# Nanobody variants against a Pontibacter DUF4625 protein

The target is a DUF4625 domain-containing protein from Pontibacter. The site lies mostly on its beta strands, with adjoining loops, and mixes aromatic, aliphatic and small polar side chains.

Target sequence: MNAMKQINRLLLVLFSLSFFACDDDDDDVVVDATPPTVLISSPAAGATFTRSDVIELRAEVRDNVGLAEVRVYITDPNITVRQLSKEGINDFLNDDREKDLDLEITLDATAPTGPYVMTVEAIDEQGNAASHYVSVFVTE

Starting nanobody (VHH): QLQLVESGGGLVQAGGSLRLSCTASGSPNDQGWFRQGPGKEREFVAYIDVDYSLAYYADSVKGRFTISRDNAKNTLYLQMNSLKSEDTAVYYCAAGNYSNPIKWVWGKGTRVTVSS

Modelled complex:
Amino acid sequence: MNAMKQINRLLLVLFSLSFFACDDDDDDVVVDATPPTVLISSPAAGATFTRSDVIELRAEVRDNVGLAEVRVYITDPNITVRQLSKEGINDFLNDDREKDLDLEITLDATAPTGPYVMTVEAIDEQGNAASHYVSVFVTE
Amino acid sequence: QLQLVESGGGLVQAGGSLRLSCTASGSPNDQGWFRQGPGKEREFVAYIDVDYSLAYYADSVKGRFTISRDNAKNTLYLQMNSLKSEDTAVYYCAAGNYSNPIKWVWGKGTRVTVSS
Repeated sequence: MNAMKQINRLLLVLFSLSFFACDDDDDDVVVDATPPTVLISSPAAGATFTRSDVIELRAEVRDNVGLAEVRVYITDPNITVRQLSKEGINDFLNDDREKDLDLEITLDATAPTGPYVMTVEAIDEQGNAASHYVSVFVTE
Repeated sequence: QLQLVESGGGLVQAGGSLRLSCTASGSPNDQGWFRQGPGKEREFVAYIDVDYSLAYYADSVKGRFTISRDNAKNTLYLQMNSLKSEDTAVYYCAAGNYSNPIKWVWGKGTRVTVSS
């Protein structure tokens, strides 16, 4: 069972709002709880790269109401998590229900070999969240 | 919160086999095995991406080690065959959640000693 797919991760996003509900869990925070959709189309899961390669991260992000923020994370084989700069990622979220990502991630010549995980997270204007991730492998 | 307990380490002769276990107290998405040999940096050994059913291995262990999961027991395994003296290390389980990728946890490790 994964946290994002089947468990209370969405409830964790809402927990701070629940602390203040006097008539209990009044649902005025989210009238329509439809989260955004996130789909990474590149790189392919299990793809192999070498050091100094460029990984092209392509993703589609959609929401029925409007997107507030899109975040991109890279986790390296030493489990160091890096959030990519928001420059360019959130440039066009004004009243947008769609964002298409096309990012180039350049692997350093000294990049550690092993699994790398790219994660795209989307948050809509109502606070609903969703994510998608892909794992690839970097060799010498 | 998420906690990991490794077991199954011990002393084994070269050419032998061991199976390491890592039992989680939470719900990890992805997990891996790492090791730290005497006087060395911690290094990647094996990784499993449960959502995509993908496994990755360091070159030094390919064909000899197998990573797997038993979801009913919430337990990660590392089957180590054809052990060599260079496999001597403390083996660590690590687990994370990429849906909210801010948190990773490590076990305390289990020692594997391969004698010639």

All structures and binding effects here are computed, and would need confirming by experiment. Numbering is sequential along each chain rather than by an antibody scheme. Every swap is in the nanobody and is made on the running best, initially the starting design.

1. Y to L at position 98 is paired with N to D at position 100. Y98 rests against target T75, V117 and Y133, while N100 has no lasting contact. The variant is predicted to bind worse and cannot be placed reliably on the target. Losing the ring or adding a charge could be responsible.

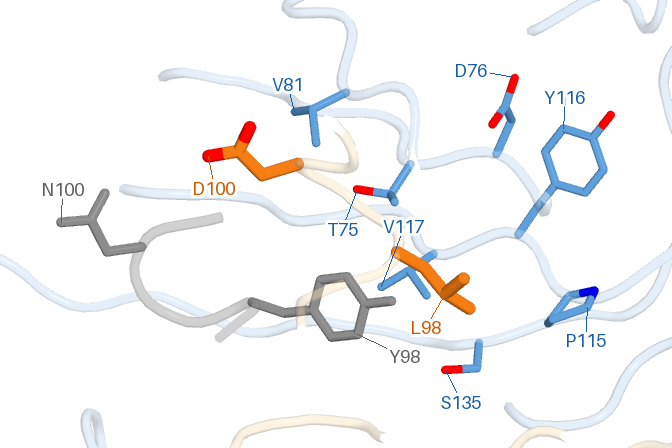
The swaps to L98 and D100 are overlaid on the earlier pose near target T75 and V117, with old side chains gray, new ones orange and target residues blue. Only one of the repeated predictions is pictured each time, with dashes for its possible hydrogen bonds; the text counts only contacts that most of the models share.

2. Y to A at position 56 accompanies S to L at position 99. Y56 contacts target G46, P115, S135 and F137 and hydrogen-bonds to the S135 backbone; S99 grazes target E121 and S131. The pair is predicted to be deleterious. No dependable pose emerges, plausibly because alanine cannot cover the surface that tyrosine does.

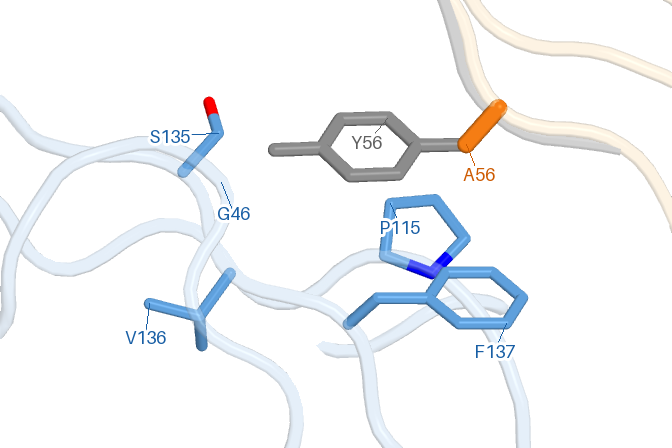
Y to A at position 56 is overlaid on the earlier pose beside target P115, S135 and F137.

3. Y to L at position 98 is made alone, replacing the ring that meets target T75, V117 and Y133. This variant is predicted to bind worse, and its placement is uncertain. In this background, leucine probably spans the strand surface less well than tyrosine.

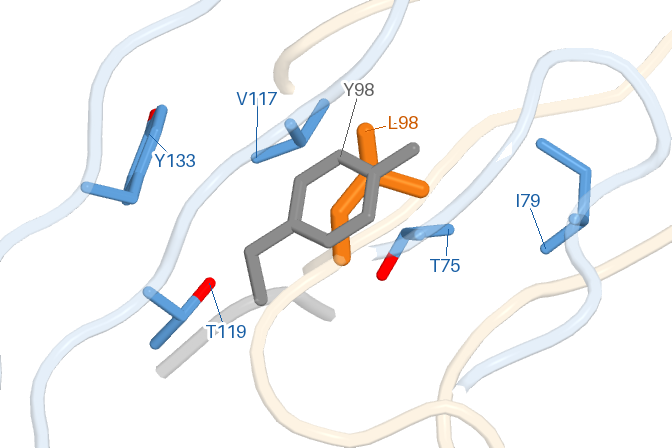
Y to L at position 98 is shown with target T75, V117 and Y133.

4. S to W at position 99 enlarges a residue in faint contact with target E121 and S131. The swap is predicted to be deleterious. The bulky indole may crowd the interface or reshape its own loop, but there is no trustworthy pose to check.

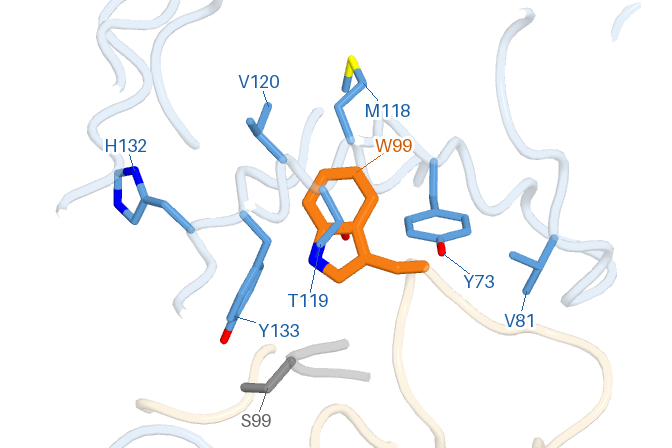
S to W at position 99 is overlaid on the earlier pose near target Y73, T119 and Y133.

5. Y to M at position 98 puts a flexible chain where the ring meets target T75, V117 and Y133. Predicted binding is worse, with no settled pose. As with leucine, hydrophobicity alone seems insufficient to replace the ring.

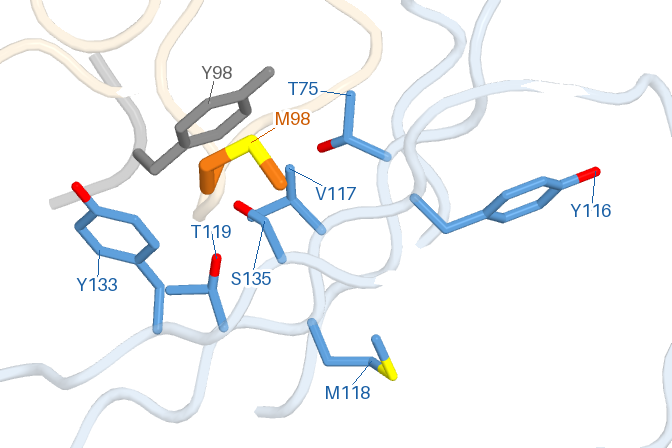
Y to M at position 98 is overlaid on the earlier pose among target T75, V117 and Y133.

6. Y to I at position 52 comes with Y to G at position 98. Y52 touches target A45, and Y98 touches target T75, V117 and Y133. The variant is predicted to bind worse and has no reliable placement. Glycine likely sacrifices packing and loosens the loop, although either swap may contribute.

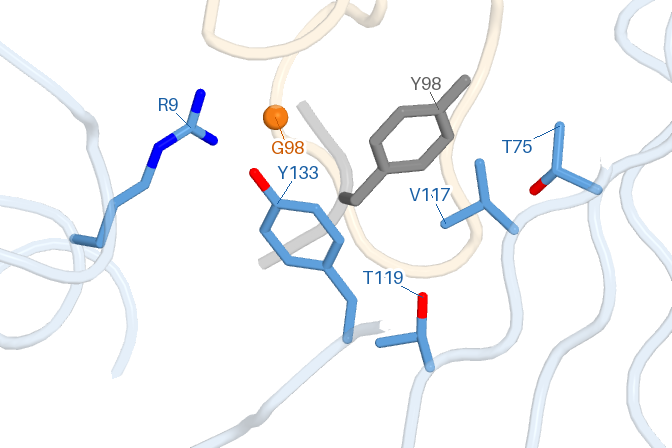
Y to G at position 98 is overlaid on the earlier pose with target T75, V117 and Y133.

7. G to F at position 96 is combined with Y to L at position 98. G96 has no persistent contact, whereas Y98 lies against target T75, V117 and Y133. The variant is predicted to bind far better and becomes the running best. In a shifted pose, F96 and L98 both press against target Y133. Nanobody D30 also contacts and hydrogen-bonds to that tyrosine, and nanobody P101 reaches target T119. Since L98 alone is unfavorable, F96 makes the difference, probably by supplying an aromatic ring from a new position. F96 alongside Y98 is untested.

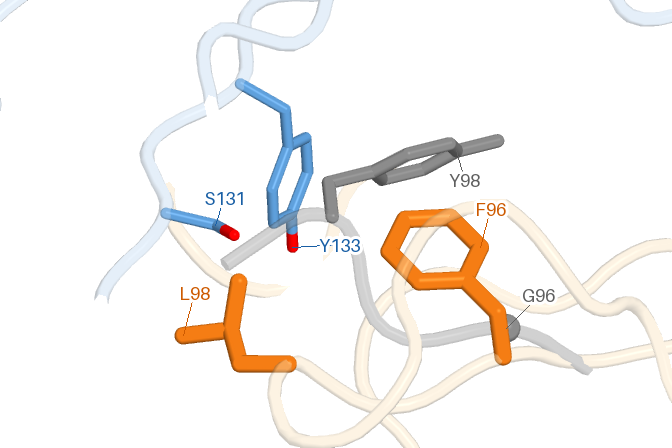
The swaps to F96 and L98 appear beside target S131 and Y133, with the old nanobody overlaid on the new pose.

8. D to N at position 30 joins Y to L at position 47. D30 contacts and hydrogen-bonds to target Y133, and Y47 sits against target P115. Together they are predicted to be strongly deleterious, leaving no credible pose. Aromatic rings pair well with proline, so losing Y47 is a plausible cause, though it is not isolated.

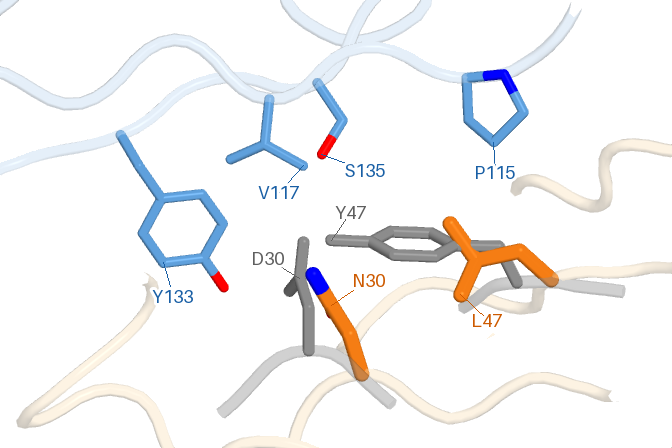
The swaps to N30 and L47 are shown with target P115, V117, Y133 and S135.

9. Y to D at position 52 changes a residue that now lacks a stable target contact. The variant is predicted to bind worse. D52 finds no partner either, but the pose moves: nanobody F96 gains target V117, while nanobody P101 and I102 lose target T119 and V81, respectively. Those indirect losses may explain the decline.

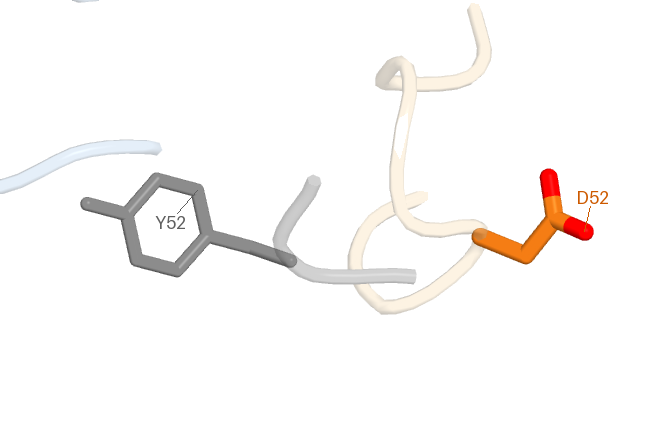
Y to D at position 52 is shown with the old nanobody overlaid on the new pose and no target residue close enough to draw.

10. Y to E at position 52 replaces the same unengaged tyrosine with a longer acid. The swap is predicted to be beneficial and is carried forward. E52 makes no steady contact, but nanobody N29 gains a hydrogen bond to target Y133, and nanobody Y56 and I102 reach target G114 and T119, respectively. Given the aspartate result, charge alone cannot account for this, and the contacts leave the preference for glutamate unexplained.

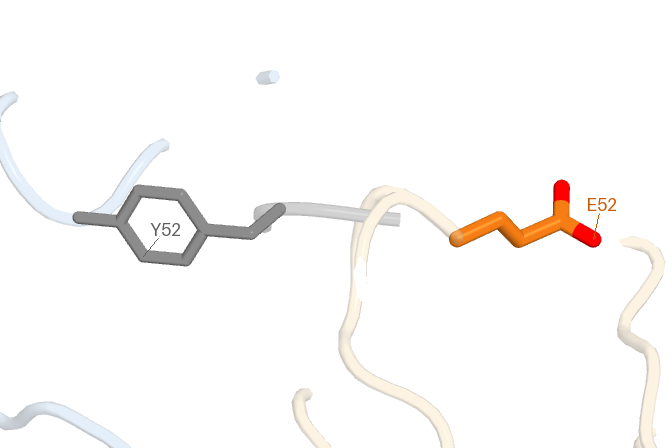
Y to E at position 52 appears with the old nanobody overlaid on the new pose and no target residue within drawing range.

11. L to I at position 54 is paired with P to G at position 101. L54 contacts target A45, G46 and F137; P101 contacts target T119 and Y133. Binding is predicted to be worse. I54 keeps the same partners, whereas G101 holds none, and nanobody N29 loses its hydrogen bond. The loss of proline's packing and rigidity is the likelier cause.

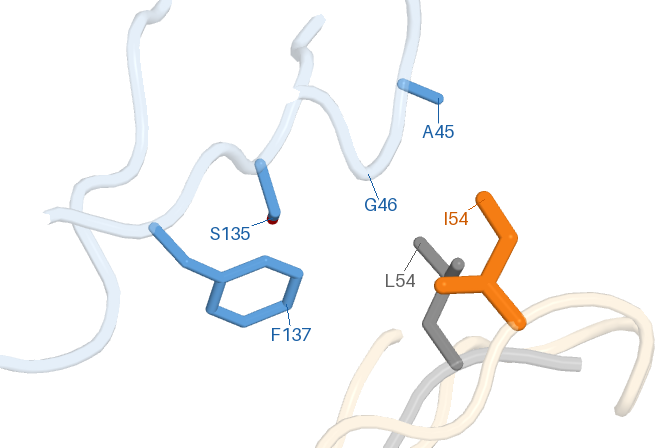
L to I at position 54 is shown with target A45, G46 and F137.

12. P to N at position 101, made alone, replaces the ring lying against target T119 and Y133. It is predicted to be deleterious. N101 only brushes target E121, and the nanobody N29 hydrogen bond again disappears. Both replacements at this position suggest that proline supplies a nonpolar contact and helps shape the loop.

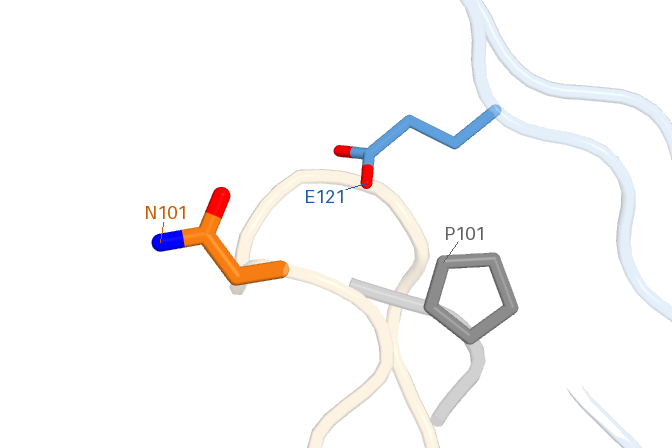
P to N at position 101 appears near target E121, with the old nanobody overlaid on the new pose.

13. L to F at position 98 accompanies I to Y at position 102. L98 touches target Y133, and I102 touches target Y73, V81 and T119. The variant is predicted to bind worse. F98 keeps its partner, while Y102 loses target V81 but hydrogen-bonds to target E121 and, through its backbone, T75. The pose shifts and trades other contacts, with nanobody F34 moving from target I79 to P77 and nanobody D30 losing a hydrogen bond to target S135. The larger rings may disturb the fit more than the new bonds repay.

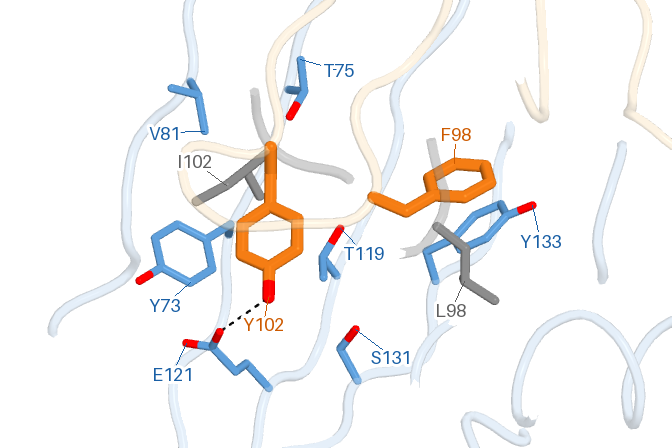
The swaps to F98 and Y102 are shown with target Y73, T75, E121 and Y133.

14. Y to F at position 47 comes with Y to K at position 56. Y47 contacts target P115, S135 and F137, hydrogen-bonding to S135; Y56 covers target G114, F137 and T139. The combination is predicted to be deleterious. In an altered pose, F47 retains the packing without the hydrogen bond. K56 bonds to target T48 and keeps F137 but loses G114 and T139. Either the missing hydroxyl or the missing ring could matter.

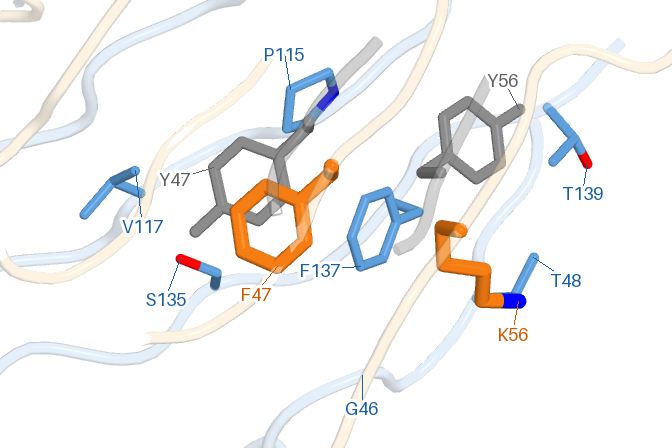
The swaps to F47 and K56 are shown with target T48, P115, S135 and F137.

15. D to A at position 30 is combined with A to P at position 55. D30 lies against target Y133 and hydrogen-bonds to it and to S135; A55 has no regular partner. Predicted to bind better, this variant becomes the running best. A30 leaves the interface, and P55 skims target F137. Target Y133 now hydrogen-bonds to nanobody D49 and the N29 backbone, and nanobody Y47 gains target V117, though nanobody L54 and I102 lose target G46 and T119. Rearranged hydrogen bonds or a stiffer backbone beside nanobody Y56 could explain the gain.

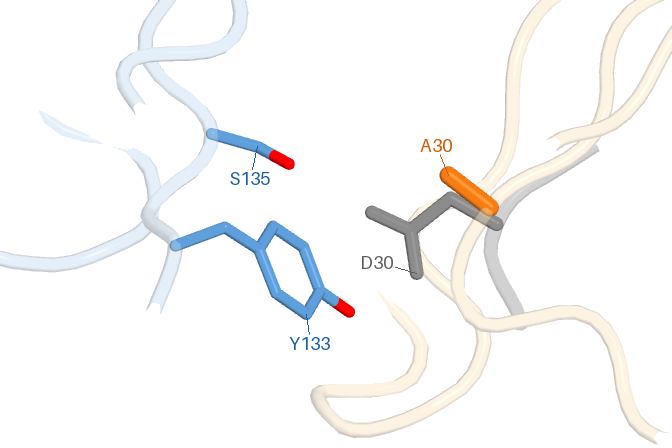
D to A at position 30 is shown with target Y133 and S135.

16. V to T at position 50 joins E to D at position 52. V50 lightly touches target Y133, and E52 now rests on target A45. Binding is predicted to be far worse. T50 has no lasting contact, D52 scarcely reaches A45, and nanobody D49 loses its packing against target S135. Aspartate's shorter reach or threonine's polarity may contribute, but these modest contact changes do not explain so large a drop.

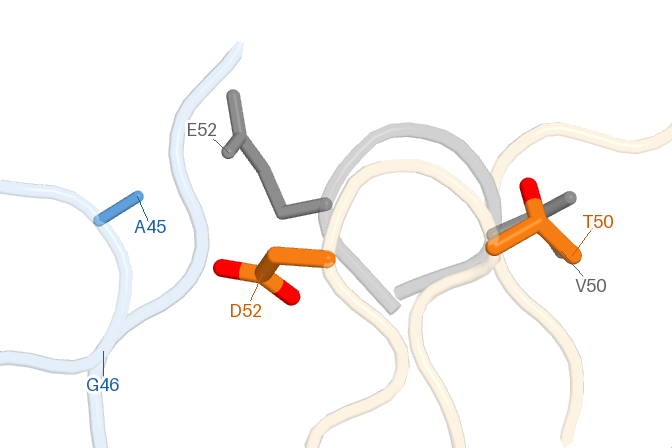
The swaps to T50 and D52 are shown with target A45 and G46.

17. Y to N at position 47 is paired with Y to H at position 56. Y47 spans target P115, V117, S135 and F137, and Y56 spans target G114, P115, F137 and T139. They hydrogen-bond to target S135 and the V138 backbone, respectively. The variant is predicted to bind far worse and cannot be positioned with confidence. Smaller polar side chains probably leave this largely nonpolar patch poorly covered.

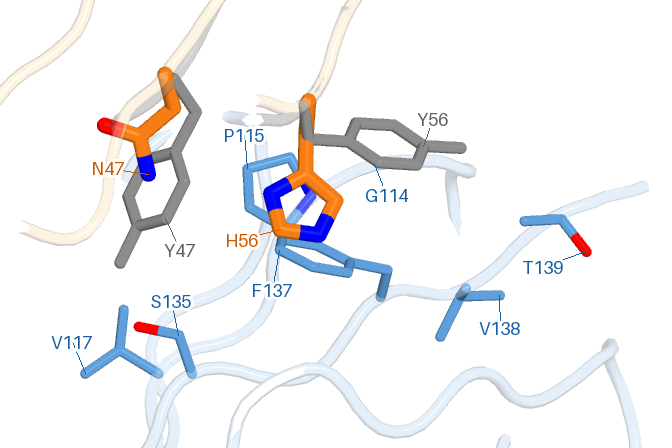
The swaps to N47 and H56 are overlaid on the earlier pose near target P115, S135 and F137.

18. L to T at position 54 accompanies I to F at position 102. L54 meets target A45 and F137, and I102 meets target Y73 and V81. The pair is predicted to be strongly deleterious. T54 loses its partners, and F102 keeps only target Y73. Nanobody D49 also loses packing against target S135, and nanobody D51 its hydrogen bond to target Y133. Poorer aliphatic packing at either position may loosen the wider interface.

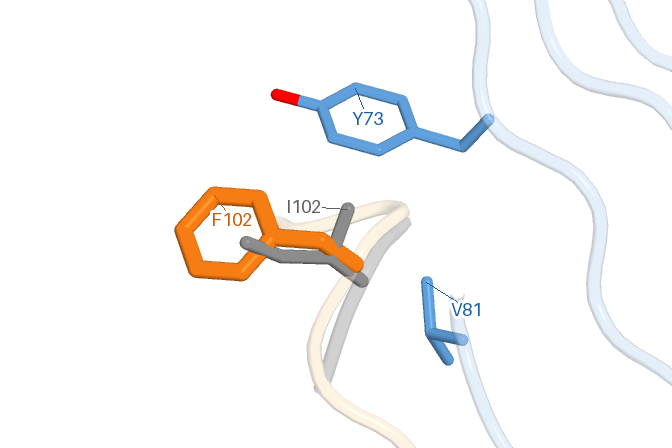
I to F at position 102 is shown with target Y73 and V81.

The best design overall is variant 15, which has a confidently modelled interface and is predicted to bind far better than the start. It carries A30, E52, P55, F96 and L98.

Final sequence: QLQLVESGGGLVQAGGSLRLSCTASGSPNAQGWFRQGPGKEREFVAYIDVDESLPYYADSVKGRFTISRDNAKNTLYLQMNSLKSEDTAVYYCAAFNLSNPIKWVWGKGTRVTVSS

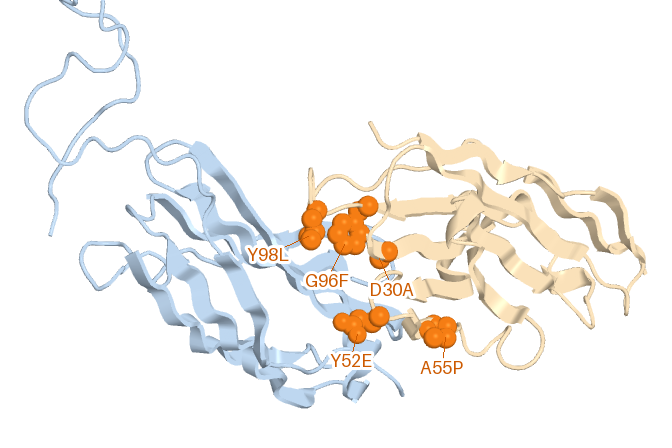
The final complex shows the target in pale blue and the nanobody in pale orange, with side chains that differ from the start as orange spheres.

The predictions favor a binder that surrounds target Y133 with both nonpolar and polar partners. In the nanobody, aromatic F96 and aliphatic L98 supply packing, while D49, D51 and the N29 backbone supply hydrogen bonds. The patch around target P115 and F137 suits tyrosines at nanobody positions 47 and 56, which combine broad rings with hydrogen bonding.

Around these, the models favor compact nonpolar side chains: nanobody L54 against target A45 and F137, P101 against target T119, and I102 against target Y73 and V81. Nanobody F34, W104 and W106 cover target I79. Glutamate is preferred at nanobody position 52, and A30 and P55 are supported only as a pair.

The predictions argue against aspartate at 52, tryptophan at 99, replacing P101, and removing the ring at 98 without supplying one at 96. Paired swaps also caution against replacing Y47 or Y56, making position 54 polar, or putting an aromatic ring at 102, even when new hydrogen bonds result.